Interviewer: The target is the putative catalytic core domain of a MazG NTP pyrophosphohydrolase from Streptomycetaceae: MADRTWEQVDRLRKWLDEEAAEASPADVRLLRVLKIGEEFGEAAEALHGALGANPRKGRSHDWPDVQKELADVIVTAMVALATISPDARHVFDERLDALVDRVLPQSGS

The starting binder is a nanobody, numbered sequentially along its chain: QVQLQESGGGLVQAGGSLRLSCAASGNSEGFKIMGWYRQAPGKEREFVAAIVRGGITAYADSVKGRFTISRDNAKNTVYLQMNSLKPEDTAVYYCASLIRFYWGQGTQVTVSS

Where does it sit?

Designer: Mainly on a helical surface, where the target's Leu30, Leu31 and Leu34 offer a hydrophobic patch flanked by Asp27, Lys35, Glu38 and Glu42. All three of the nanobody's CDR loops take part, along with its framework residues Tyr37 and Phe47. The structures and binding changes here are computed predictions, not measurements.

Interviewer: In the first trial, does Val52→Pro leave predicted binding intact?

Designer: No, it impairs it. Val52, in CDR2, rests against the target's Leu34 and Glu38, and with proline the model finds no reliable pose. Proline restricts the backbone and removes its amide hydrogen, which may distort the loop.

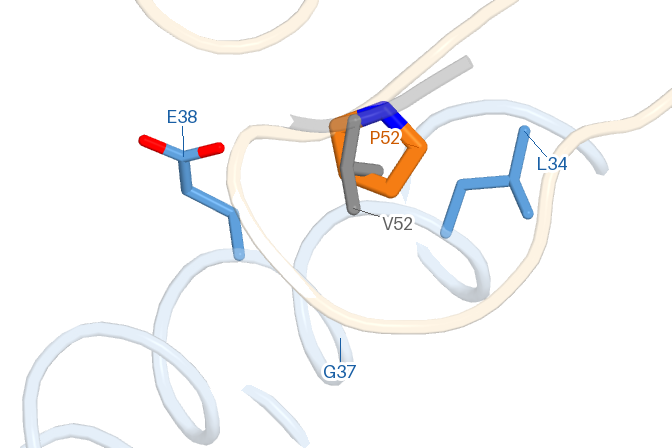
Val52→Pro near the target's Leu34, Gly37 and Glu38, with the old side chain gray, the new one orange and target residues blue. Here and below, any dashes link polar atoms that lie close in one sampled model; the description keeps to bonds found in a majority of the models.

Interviewer: Should Ile33→Asp with Thr57→Val and Leu98→Met be considered a predicted gain of binding?

Designer: No, it is predicted to lose binding. Ile33 in CDR1 lies against the target's Lys35, Thr57 in CDR2 grazes its Leu34, and Leu98 in CDR3 meets its Leu31. The variant has no dependable placement. Putting a charge beside the hydrophobic patch could be costly, but the substitutions cannot be judged separately.

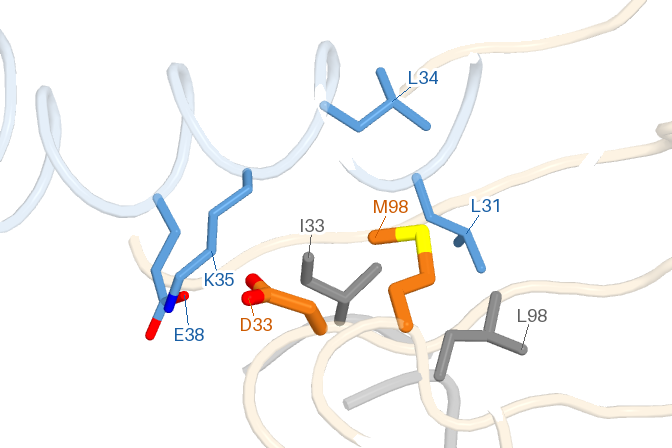
Ile33→Asp and Leu98→Met with the target's Leu31, Leu34, Lys35 and Glu38.

Interviewer: Is Ala50→Val an upgrade in predicted binding?

Designer: No, a downgrade. Ala50, in CDR2, only brushes the target's Leu34, and with valine the docking becomes uncertain. Light contact need not mean spare room, and the branched side chain may crowd its neighbors.

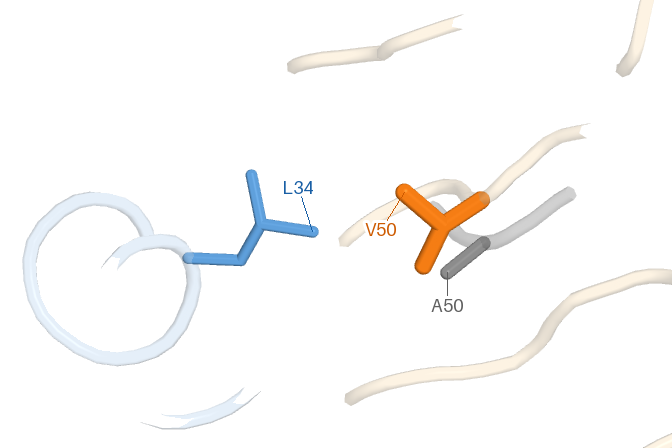
Ala50→Val beside the target's Leu34.

Interviewer: Does Ala58→Gly enhance predicted affinity?

Designer: No, it diminishes it. This CDR2 alanine sits against the target's Leu30, and the glycine variant has no convincing pose. Losing the methyl group probably costs hydrophobic contact and loosens the backbone.

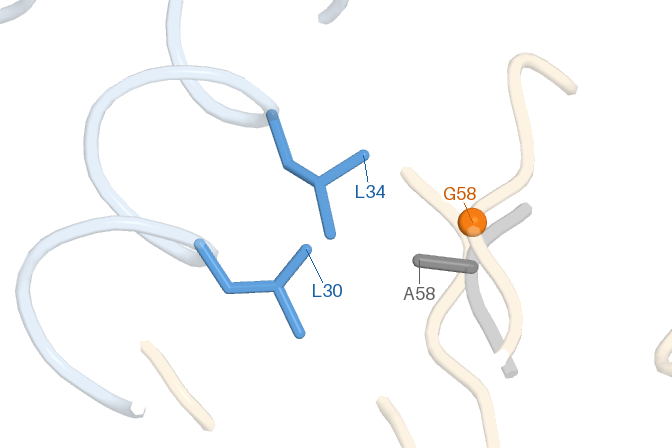
Ala58→Gly near the target's Leu30 and Leu34.

Interviewer: Is the variant with Lys32→Tyr, Arg53→Asn and Ala58→Trp predicted to be a poorer binder?

Designer: Yes, poorer. Lys32 in CDR1 forms a salt bridge with the target's Glu42, Arg53 in CDR2 has a backbone hydrogen bond with its Glu38, and Ala58 touches its Leu30. The model cannot place the variant with assurance. Both the positive charge lost beside an acidic surface and the bulk of tryptophan are plausible causes.

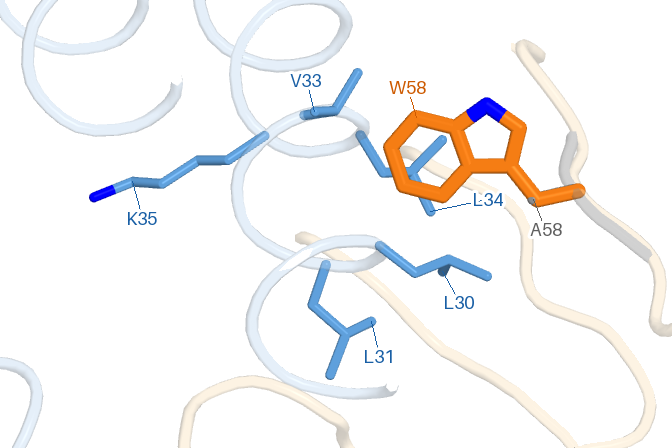
Ala58→Trp, laid onto the earlier design's pose, with the target's Leu30, Leu31, Val33 and Leu34.

Interviewer: Does Lys32→Tyr alone leave predicted binding intact?

Designer: No, it impairs it, again without a trustworthy pose. Lysine lies along the target's Glu38 while pairing with its Glu42. Tyrosine cannot form that salt bridge, which suggests the charge matters here.

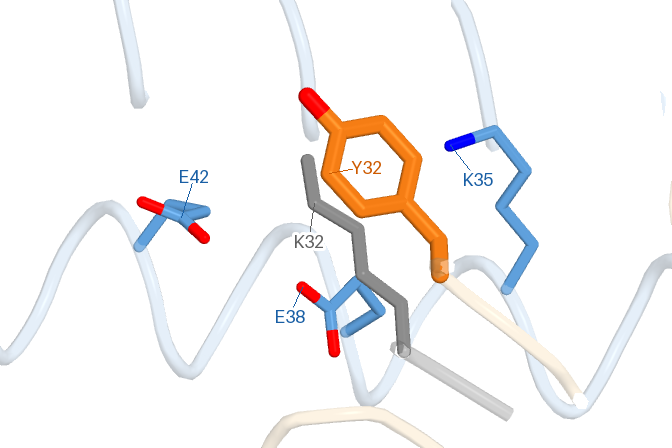
Lys32→Tyr with the target's Lys35, Glu38 and Glu42.

Interviewer: Should Gly30→Leu with Val52→Thr and Thr57→Leu count as a predicted gain of binding?

Designer: Yes, a large gain, and it becomes the running best with all three carried forward. Their own contacts hardly change: CDR1 position 30 has no consistent partner, Thr52 still meets the target's Leu34 and Glu38, and Leu57 still skims its Leu34.

Elsewhere, the binder's Lys32 gains a salt bridge to Glu39, its Gly54 a backbone hydrogen bond with Glu38, and its Ile99 contact with Lys35. The loops may be better seated, and threonine adds a hydroxyl near an acid while keeping valine's shape, but no single substitution can take the credit.

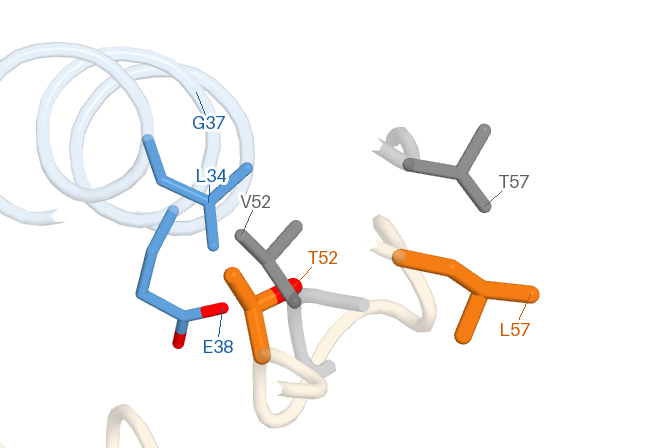
Val52→Thr and Thr57→Leu with the target's Leu34, Gly37 and Glu38.

Interviewer: Is Phe101→Leu a predicted upgrade over this running best?

Designer: No, a steep downgrade. Phe101, in CDR3, nestles between the target's Leu31 and its loop residues Ala20 and Ala23. Leucine yields no reliable pose. It is hydrophobic too, but probably fills that space less well than the broad, flat ring.

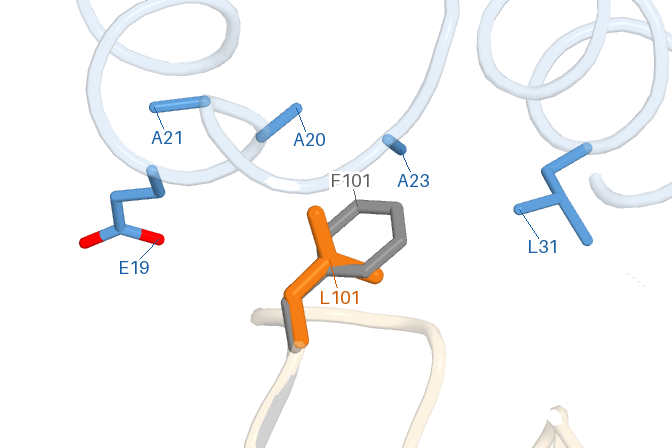
Phe101→Leu, laid onto the earlier design's pose, near the target's Glu19, Ala20, Ala23 and Leu31.

Interviewer: Do Ile99→Leu, Arg100→Lys and Phe101→Tyr together enhance predicted affinity?

Designer: No, it is greatly diminished. In the running best, Ile99 leans on the target's Lys35, Arg100 lies against its Trp15 and forms a salt bridge with its Glu19, and Phe101 covers its alanines and Leu31. The variant's position is unresolved. Each change is conservative, so CDR3 seems sensitive to exact shape, though the blame cannot be assigned.

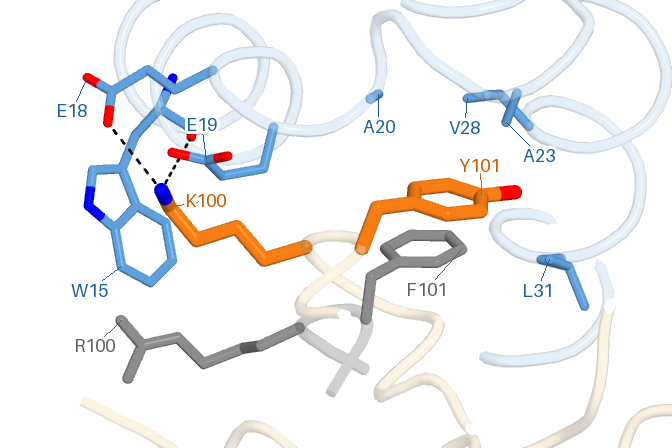
Phe101→Tyr and Arg100→Lys with the target's Trp15, Glu19, Ala23 and Leu31.

Interviewer: Is Thr52→Gly predicted to be a poorer binder?

Designer: Yes, poorer. Threonine's packing with the target's Leu34 and Glu38 shrinks to a faint touch on Glu38. The binder's Lys32 also stops packing against Glu38, its Ala58 leaves the target's Leu30, and its Trp103 loses a hydrogen bond to Glu22. New contacts from the binder's Tyr37, Arg45 and Arg100 do not compensate. A side chain at 52 appears to help seat CDR2.

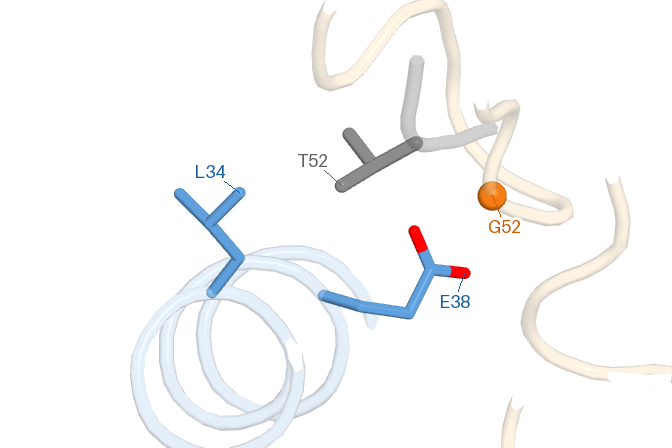
Thr52→Gly beside the target's Leu34 and Glu38.

Interviewer: Does Thr52→Ile leave predicted binding intact?

Designer: No, it impairs it severely, and no credible pose remains. Isoleucine is larger and lacks the hydroxyl, which may be a poor match for the space against the target's Leu34 and Glu38. Taken with glycine and proline, this points to a small, branched side chain.

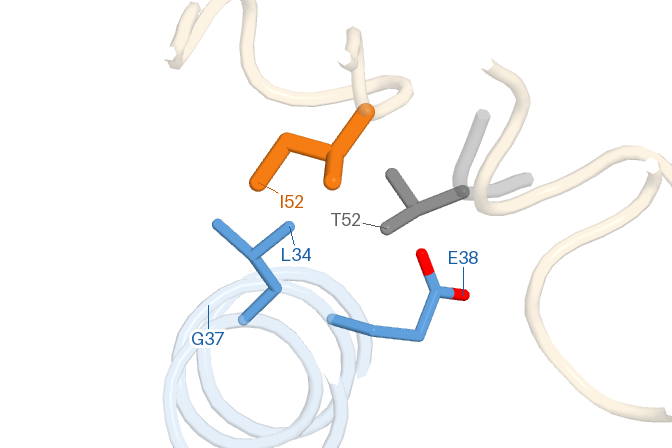
Thr52→Ile near the target's Leu34, Gly37 and Glu38.

Interviewer: Should Ile99→Tyr be considered a predicted gain of binding?

Designer: No, a predicted loss. Tyrosine rests on the target's Lys35 as isoleucine does, and the binder's Arg53 even gains a salt bridge to Glu38. The contacts do not explain the decline.

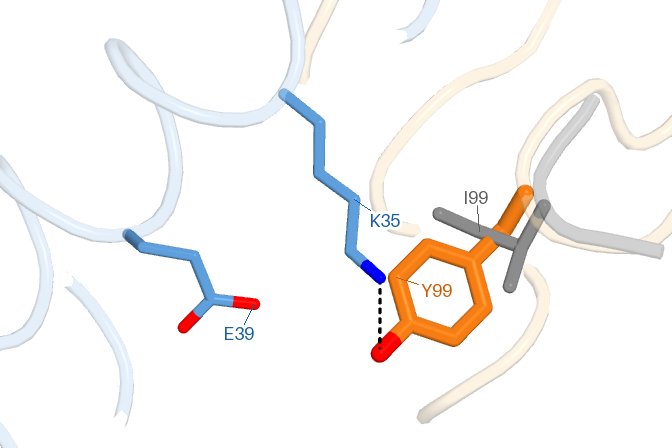
Ile99→Tyr with the target's Lys35 and Glu39.

Interviewer: Is Phe31→Leu an upgrade in predicted binding?

Designer: Yes, an upgrade, and it is carried forward as the running best. Neither side chain at this CDR1 position keeps contact with the target. Elsewhere, the binder's Tyr37 reaches Ala23, its Arg45 meets Glu22, and its Arg100 hydrogen-bonds to the backbone of Trp15, while its Trp103 loses the hydrogen bond to Glu22. Those shifts also accompany Thr52→Gly, so they cannot be the whole explanation. An indirect effect through CDR1's shape is possible.

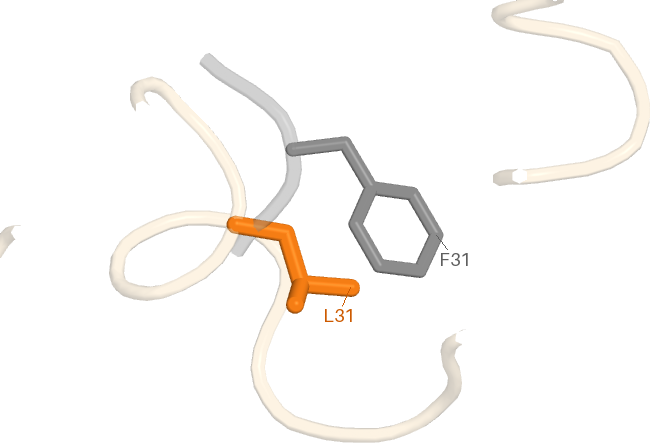
Phe31→Leu, with no target residue close enough to be drawn.

Interviewer: Do Gly54→Arg, Arg100→Asn and Phe101→Val enhance predicted affinity?

Designer: No, it falls sharply, and the model settles on no clear pose. In the running best, Gly54 in CDR2 has its backbone bond with the target's Glu38. Arg100 lies over the target's Trp15 and Leu16 and now pairs with its Glu18, while Phe101 extends to its Glu19 and Val28. Shortening both CDR3 side chains probably gives up packing and charge pairing, and replacing glycine could strain CDR2.

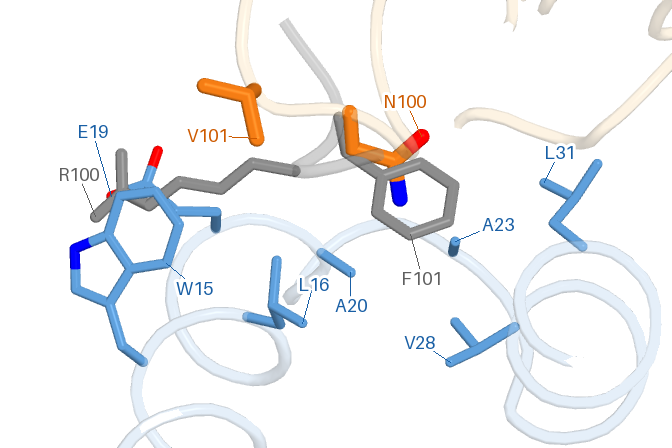
Phe101→Val and Arg100→Asn with the target's Trp15, Leu16, Val28 and Leu31.

Interviewer: Is the variant with Leu30→Phe, Thr52→Val and Phe101→Trp predicted to be a poorer binder?

Designer: Yes, much poorer. The binder's Leu30 by now touches the target's Trp15, and phenylalanine does too. Valine keeps the packing at 52 but cannot make the hydrogen bond that threonine now forms with the target's Glu38. Tryptophan loses touch with the target's Glu19, and the binder's Ile33 comes away from Leu34. The missing hydroxyl and the larger rings could each contribute.

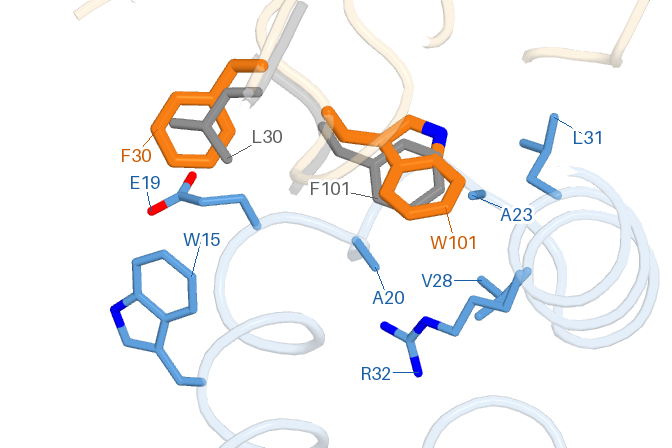
Phe101→Trp and Leu30→Phe with the target's Trp15, Glu19, Val28 and Leu31.

Interviewer: Does Phe101→Tyr alone leave predicted binding intact?

Designer: No, it impairs it. Tyrosine touches the same target residues, Glu19, Ala20, Ala23, Val28 and Leu31, so contacts alone give no reason. Its hydroxyl may be costly to bury in this mostly nonpolar pocket.

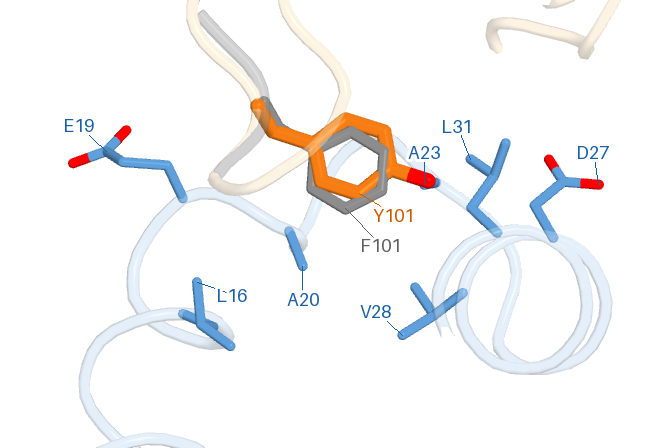
Phe101→Tyr among the target's Glu19, Ala20, Ala23, Val28 and Leu31.

Interviewer: Should Leu98→Phe with Ile99→Trp and Phe101→Ile count as a predicted gain of binding?

Designer: No, it is predicted to lose binding. Phe98 stays on the target's Leu31, Trp99 reaches beyond its Lys35 to Leu12, Leu16 and Val79, and Arg100 gains a salt bridge to its Glu19. But Ile101 retains only the target's Ala20. Like charges also approach, the binder's Glu29 nearing Asp72 and its Lys32 nearing Lys35. The emptier pocket and the repulsion may outweigh the added packing.

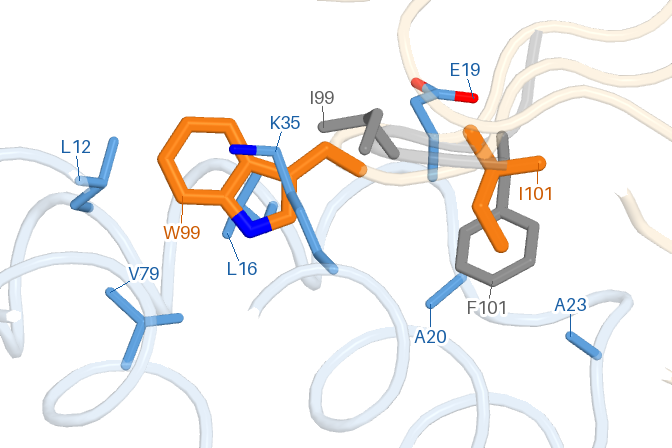
Phe101→Ile and Ile99→Trp with the target's Leu12, Leu16, Ala20, Lys35 and Val79.

Interviewer: Which design is best overall?

Designer: The one carrying Gly30→Leu, Phe31→Leu, Val52→Thr and Thr57→Leu. It is predicted to bind far better than the start, with a moderately confident interface. Its sequence is: QVQLQESGGGLVQAGGSLRLSCAASGNSELLKIMGWYRQAPGKEREFVAAITRGGILAYADSVKGRFTISRDNAKNTVYLQMNSLKPEDTAVYYCASLIRFYWGQGTQVTVSS

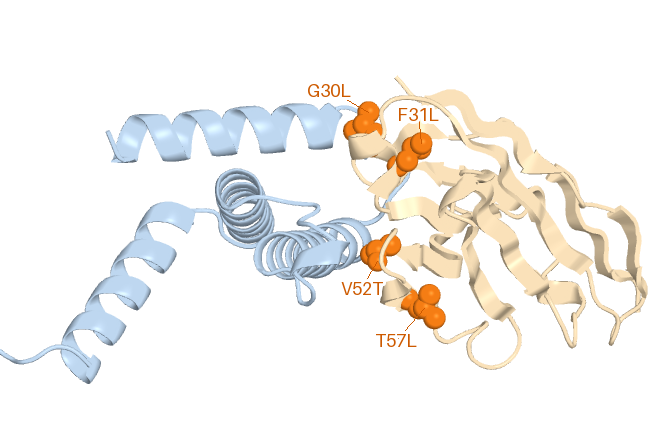
The final complex, with the target pale blue, the binder pale orange and side chains that differ from the start as orange spheres.

Interviewer: What does this target want from a binder?

Designer: The predictions favor hydrophobic cover for its leucines, supplied by the binder's Ile33, Phe47, Ile56 and Leu98, and phenylalanine at 101 for the pocket by the target's Ala23, Val28 and Leu31. Isoleucine is preferred at 99, against the target's Lys35.

The surrounding acids suit positive and hydrogen-bonding partners. In the best design, Lys32 pairs with the target's Glu39 and Glu42, Arg53 with Glu42, Arg100 with Glu18, and Arg45 with Glu22, while Tyr37 hydrogen-bonds to Asp27. The target's Glu38 bonds with the small, polar Thr52 and through backbone links at 53 and 54. Leucine is favored at binder position 31, whereas those at 30 and 57 are supported only together with Thr52.

The predictions argue against giving up Lys32's charge, resizing Ala50 or Ala58, putting proline, glycine or isoleucine at 52, and replacing Phe101, even with something as similar as tyrosine.